# Designing a nanobody against an archaeal hydrogenase maturation protease

The target was a hydrogenase maturation protease from a Candidatus Diapherotrites archaeon.

Target sequence: MEASNGKKQVLVFGNPLIENDSIALKVAHFIHKKNGSSFAFEFVNSPEELEKYGKELLIMDAVNGLDRVQVLESLDSIRLAPRITTHDFDLAFNLKLLEKTKRIDKVRIIAIPQEMSVQMAVFSVEKLLKRMKKAK

Starting nanobody, numbered sequentially along its chain: QVQLVESGGGLVQAGGSLRLSCAASGSVDYIFQMGWYRQAPGKERELVAAIPFPFRYRYYADSVKGRFTISRDNAKNTVYLQMNSLKPEDTAVYYCAAQGLTGTTRYWGQGTQVTVSS

This is the structural model for those sequences.
């Protein structure tokens, strides 16, 4: 689902109460402050409701075991980098269910290393978003 | 550097209400999250409610859900905790806390006493 002003929506996951599971939320905050992004960020803490955001989902989440920001286009890749928080488990489960029942068509996950600095993560995510914008 | 000043604590009878305020000053543009903790005598400090910026999400401890509401006034850099249907077990020192966008530093207020009599 696109935001009301035509911006593409990024669904942000994380736990703001856990330091190494809040980087995606902090990155979203930084980019939101710049007030010129073509993307709107929404914090989603209920992965069971992902269907209401449309059939093509763009998600941003922190991942353990990565050395750089990258886009994951496979739900199996999410399972290969298991999460220590409850929301990551619920996210993978619900995405697999929605795919199996054909309620979603496409999922892309902007994965951010849990230990990356916020400033480096912001830089990397902004580059990714610019490429996604140019690719139509 | 962030400074936090709480106000609004006091003595109230069970079933009553109080509203706590936490005004933030200093490097407030870089606050990621504000929240309220409480510490009763002989117990560990526990998180009561939190609000990450700029999201609409709000966290509440199970013991206060439905009775407490956290809110934010962006123009004043102030966070509030509306406490309704207060119980004697809510008696504690309530602390405002802020966490920044960078680093791991958490800033604390001095605390404000809330006492609920039966």
């Amino acid at each position: 689902m696109e935001a009301s002003n035509g911006k593409k929506q990024v669904l942000v996951f994380g736990n703001p109460l856990i330091e190494n599971d809040s980087i995606a939320l902090k990155v979203a905050h930084f980019i939101h402050k710049k007030n010129g992004s073509s993307f709107a960020f929404e914090f989603v803490n209920s992965p069971e409701e992902l269907e209401k955001y449309g059939k093509e989902l763009l998600i941003m989440d922190a991942v353990n075991g990565l050395d750089r920001v990258q886009v994951l286009e496979s739900l199996d890749s999410i399972r290969l980098a298991p999460r220590i928080t409850t929301h990551d488990f619920d996210l993978a489960f619900n995405l697999k269910l929605l795919e199996k029942t054909k309620r979603i068509d496409k999922v892309r996950i902007i994965a951010i290393p849990q230990e990356m600095s916020v400033q480096m993560a912001v830089f990397s995510v902004e580059k990714l978003l610019k490429r996604m914008k140019k690719a139509k | 550097q962030v400074q936090l000043v709480e106000s609004g604590g006091g003595l109230v009878q069970a079933g009553g209400s109080l509203r706590l305020s936490c005004a933030a000053s200093g490097s407030v543009d870089y606050i990621f999250q504000m929240g309220w903790y409480r510490q009763a005598p002989g117990k560990e400090r526990e998180l009561v409610a939190a609000i990450p910026f700029p999201f609409r999400y709000r966290y509440y401890a199970d013991s206060v859900k439905g009775r407490f509401t956290i809110s934010r006034d962006n123009a004043k850099n102030t966070v509030y905790l509306q406490m309704n249907s207060l119980k004697p077990e809510d008696t504690a020192v309530y602390y405002c806390a802020a966490q920044g966008l960078t680093g791991t530093t958490r800033y604390w207020g001095q605390g404000t006493q809330v006492t609920v009599s039966s």

All structures and binding effects described here were computed, and none was measured.

## The CDR loops

The first design made the substitution F55P in the nanobody's CDR2. The starting sequence, which served as the template, could not be placed reliably on the target, so F55 had no known partners. Predicted binding was reduced. The variant's placement was also uncertain, leaving no contacts to explain the drop.

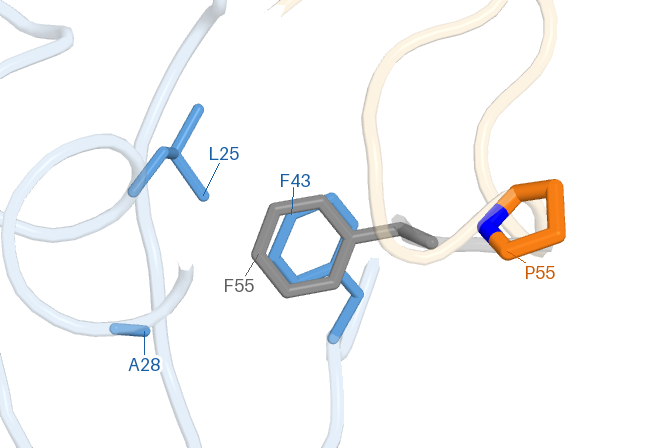
F55P near target residues L25, A28 and F43, with the old side chain in gray, the new one in orange and the target's residues in blue. Throughout, dashed lines are the polar contacts of just the one model drawn; the text counts only contacts that most of the models share.

G103P replaced a CDR3 glycine, likewise without assignable contacts. This design came out behind in the prediction and found no dependable position. Proline restricts the backbone far more than glycine does, which may not have suited the loop.

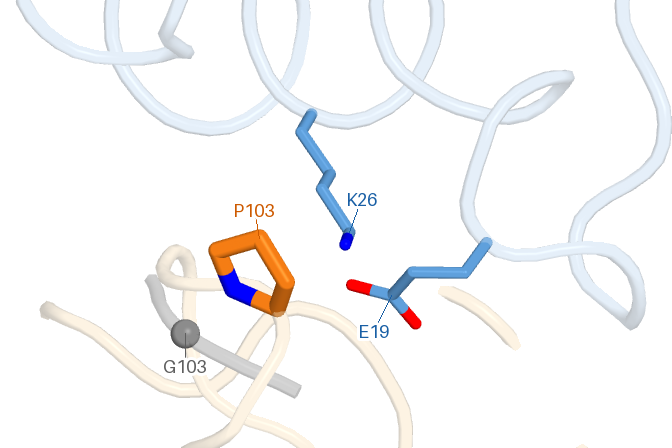
G103P with target residues E19 and K26.

In CDR1, I31N exchanged a hydrophobic residue of unknown role for a polar one. Predicted affinity fell. With the complex still unsettled, no particular interaction could be blamed.

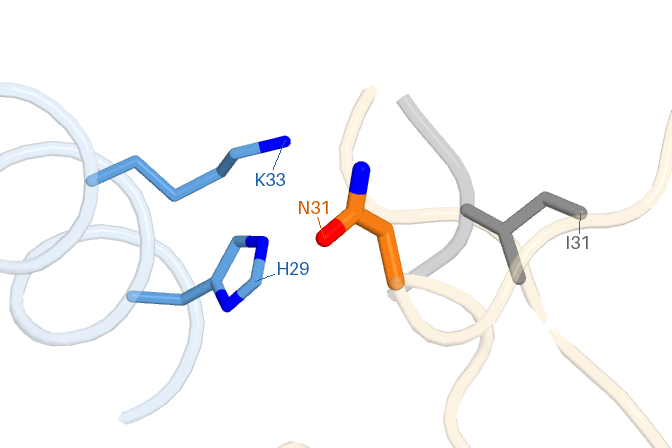
I31N with target residues H29 and K33.

Q33E put a negative charge on another CDR1 side chain with no established partner. It was a poorer predicted binder, again without a trustworthy placement. Glutamate cannot donate hydrogen bonds as glutamine does, which might have mattered.

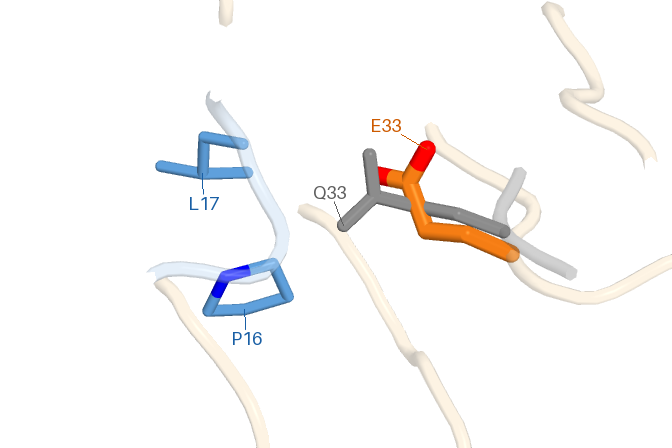
Q33E with target residues P16 and L17.

A50E swapped a small CDR2 residue, whose contacts were equally unknown, for a larger, charged one. Predicted binding was reduced, and the uncertain structure offered no explanation. The starting sequence remained the template.

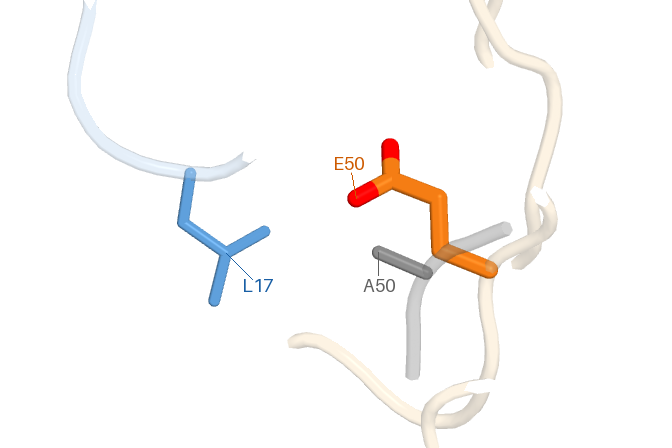
A50E with target residue L17.

The next design paired Y59W in CDR2 with T102I in CDR3, where neither original residue had identifiable partners. Predicted binding was improved, and the nanobody now took up a defined position. W59 lay against the target's L17, while I102 met its F30 and Q119. Both substitutions added nonpolar surface that plausibly covered hydrophobic patches, although their separate contributions were unknown. This design became the template.

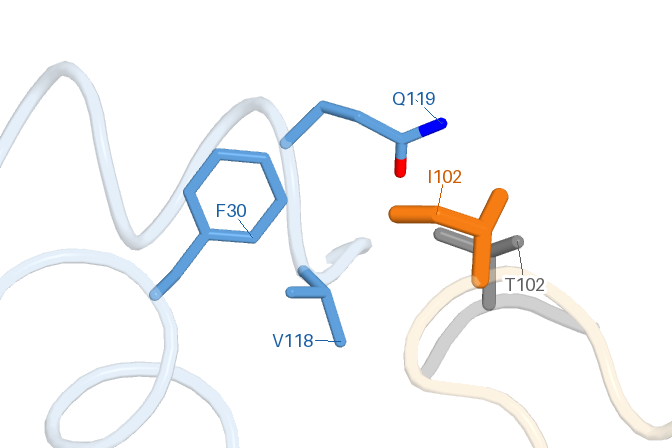
T102I with target residues F30, V118 and Q119.

## CDR1 and the neighboring loops

F32Y added a hydroxyl to a CDR1 ring that nestled among the target's P16, S22, L25 and K26. Predicted affinity fell sharply. The nanobody lost its defined position, perhaps because this site had no room for the hydroxyl or no hydrogen-bonding partner to offer it.

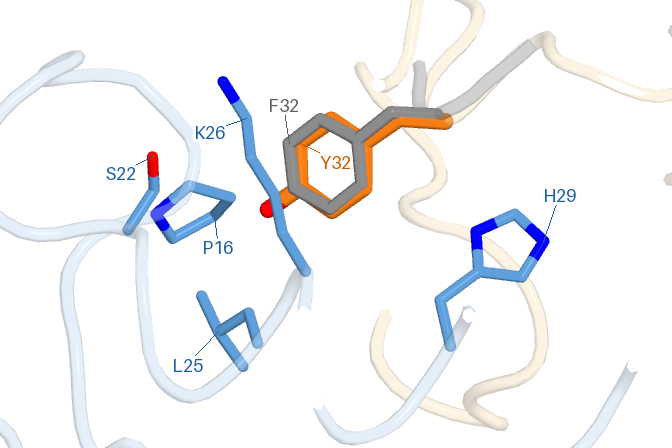
F32Y with target residues P16, S22, L25, K26 and H29.

D29G, I31L and I102E were then made together. In the template, D29 grazed the target's K33, I31 brushed H29, and I102 rested against F30 and Q119. The design came out far behind in the prediction, with no reliable placement. A charge beside the target's F30 ring was a plausible culprit, but the CDR1 substitutions could also have contributed.

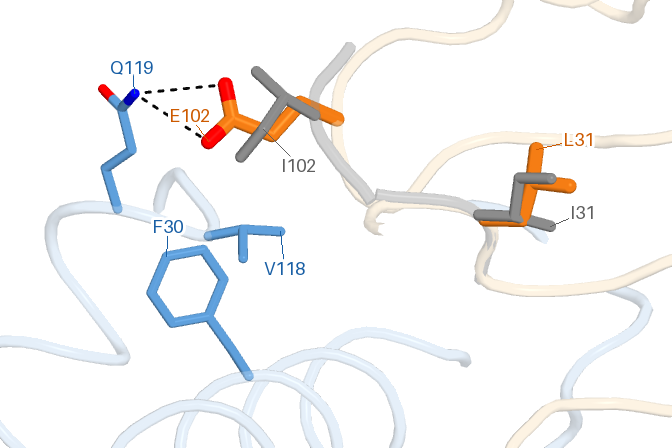
I102E and I31L, with target residues F30, V118 and Q119.

Another design combined Y30L and F32G in CDR1 with Y57R in CDR2. Y30 had only skimmed the target's K33, whereas F32 filled the site between P16, S22, L25 and K26, and Y57 leaned on P16, F43 and N45. This was a poorer predicted binder, and its position became uncertain. Removing aromatic rings probably cost packing, though no single substitution could be held responsible. The Y59W/T102I template was kept.

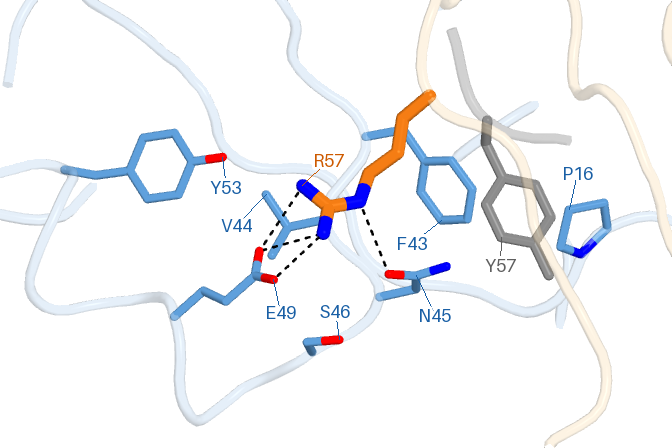
Y57R with target residues P16, F43, V44, N45, S46, E49 and Y53.

## Around the target's H29 and F30

I102F placed an aromatic ring in CDR3 where isoleucine had contacted the target's F30 and Q119. Predicted affinity rose. F102 kept those partners and also reached V118, while the nanobody's Q99 gained a hydrogen bond to the target's E19. The larger side chain probably covered this mostly nonpolar patch more fully, and it was carried forward.

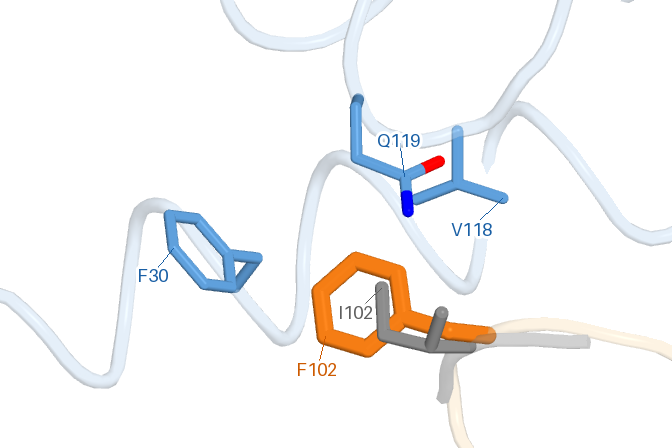
I102F with target residues F30, V118 and Q119.

P54L changed a CDR2 proline that sat against the target's H29 and H32. Predicted binding was greatly improved. The contacts did not explain the gain: L54 touched the same histidines, while the nanobody lost F32's contact with S22 and a hydrogen bond from the F53 backbone to H29. Leucine may have fitted the histidine rings better or let the loop relax. It joined the template.

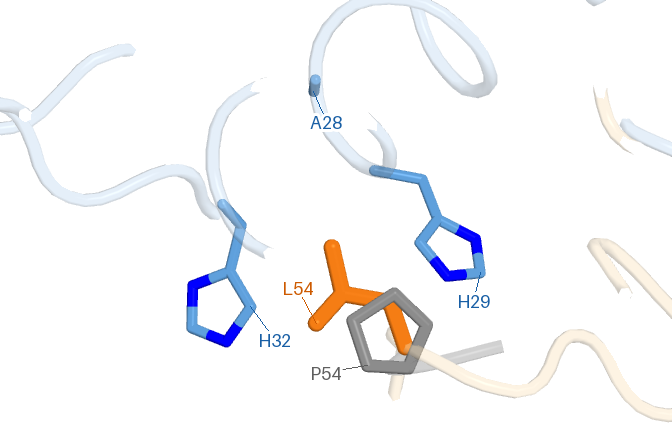
P54L with target residues A28, H29 and H32.

## CDR3

T104K introduced a positive charge where threonine lay against the target's acidic E19. Predicted binding was essentially unchanged. K104 still touched E19 but formed no salt bridge, so the opposite charges apparently brought little benefit. The template kept T104.

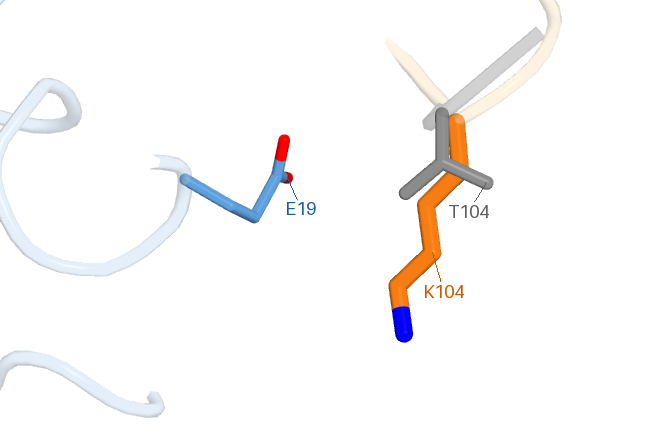
T104K with target residue E19.

F102Y added a hydroxyl to the ring contacting the target's F30, V118 and Q119. This design came out behind in the prediction. Y102 stayed against F30 and Q119 but lost V118, suggesting that a polar tip was unwelcome at that nonpolar end of the patch. F102 was retained.

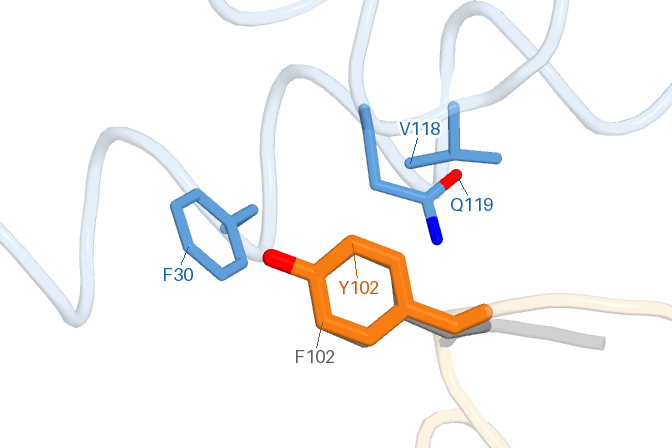
F102Y with target residues F30, V118 and Q119.

## The target's helix and adjacent strand

The next design combined I31L in CDR1 with L54M and F55W in CDR2. I31 had made glancing contact with the target's H29, L54 lay on H29 and H32, and F55 touched L25 and F43. The result was a better predicted binder.

L31 and M54 kept their predecessors' partners. W55, however, spread across L25, A28 and H29 in the target's helix and F41, E42 and F43 in the strand, and it hydrogen bonded to the backbone of L25. Tryptophan's broad ring and its NH donor made it the likeliest source of the gain, though it was never tested alone. All these substitutions entered the template.

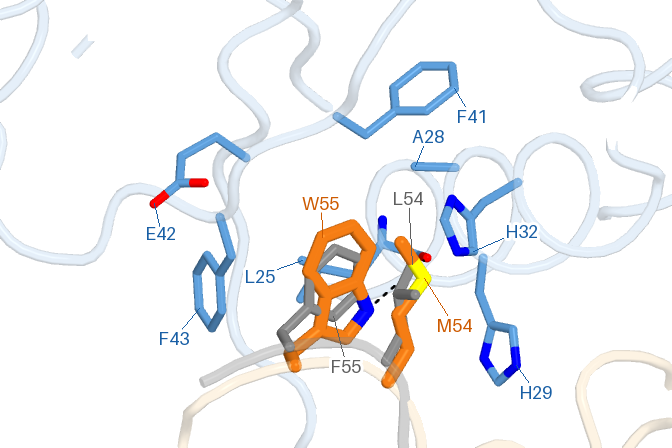
F55W and L54M with target residues L25, A28, H29, H32, F41, E42 and F43.

G103R put a long, positive side chain on a CDR3 residue that only just reached the target's E19. Predicted affinity held about level. R103 made no lasting contact with the target, presumably facing solvent instead, and the template kept its glycine.

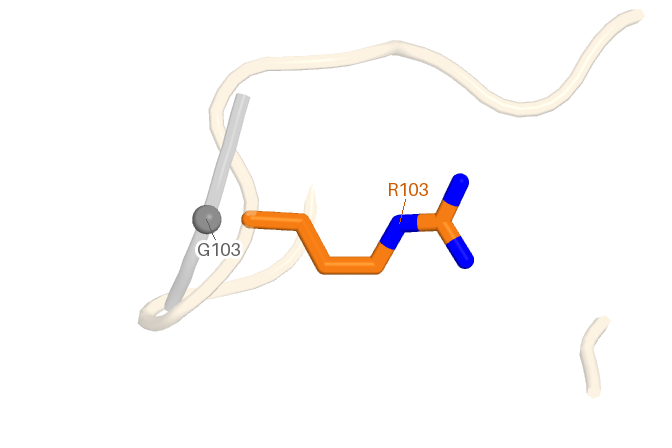
G103R, with no target residue near enough to be drawn.

M54T and W55F shrank neighboring CDR2 side chains. M54 had rested on the target's H29 and H32, while W55 spanned the helix and strand and hydrogen bonded to the L25 backbone. Predicted binding was reduced.

T54 kept both histidines and added a hydrogen bond to H29, which the nanobody's F32 now touched as well. F55 retained L25, A28, H29 and F43, but lost F41, E42 and the backbone hydrogen bond. Those losses probably outweighed the new contacts, although the smaller, more polar threonine may have shared the blame.

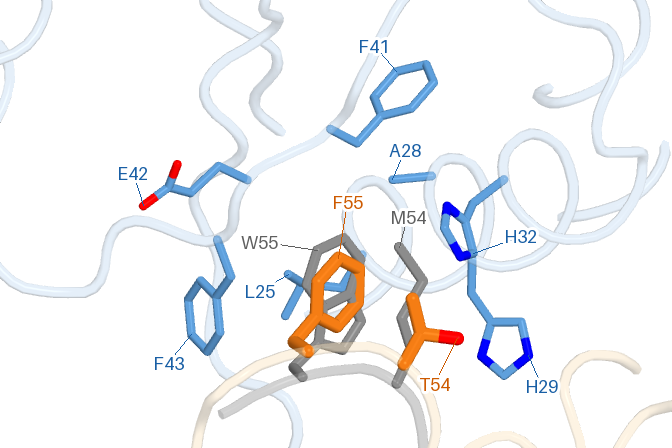
W55F and M54T with target residues L25, A28, H29, H32, F41, E42 and F43.

## What this target wants from a binder

The best design overall carried I31L, P54M, F55W, Y59W and T102F. It came out far ahead of the starting nanobody in the prediction, and its interface was modelled with confidence.

Final sequence: QVQLVESGGGLVQAGGSLRLSCAASGSVDYLFQMGWYRQAPGKERELVAAIPFMWRYRWYADSVKGRFTISRDNAKNTVYLQMNSLKPEDTAVYYCAAQGLFGTTRYWGQGTQVTVSS

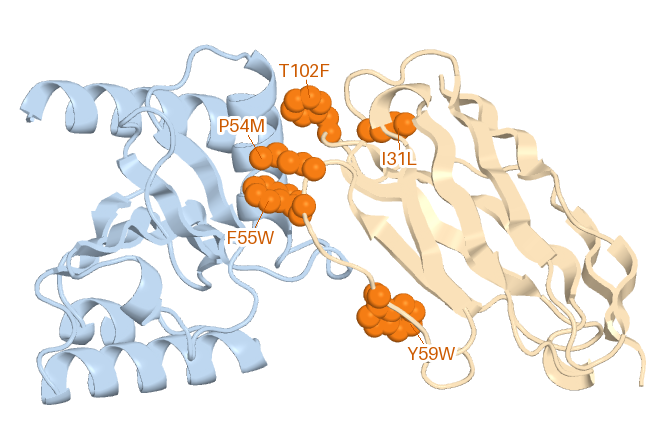
The final complex, with the target in pale blue, the nanobody in pale orange and the side chains that differ from the start as orange spheres.

The predictions favored large hydrophobic side chains, especially aromatic ones, around the target's L25–H32 helical stretch and the strand and loop beside it. The clearest preferences were for phenylalanine at nanobody position 32, among the target's P16, S22, L25 and K26, and at position 102, against F30, V118 and Q119. Position 54 suited a flexible nonpolar residue, leucine or methionine, over H29 and H32. Tryptophan appeared to suit position 55, bridging helix and strand, and position 59, covering L17, though both were introduced alongside other substitutions.

Other nanobody residues completed the modelled interface. Y30 and L101 contacted the target's F30, P52 and Y57 met P16, and the framework's L47 touched L17. Hydrogen bonds linked Q33 to the P16 backbone, Q99 to E19, and the D29 backbone to K33.

The predictions argued against adding a hydroxyl to F32 or F102 and against proline at position 54. Designs that removed aromatic rings, shrank residues 54 and 55 together, or included a charge at 102 also fared worse, with individual causes less certain. Positive charges at 103 or 104 brought no predicted benefit, despite the target's nearby E19.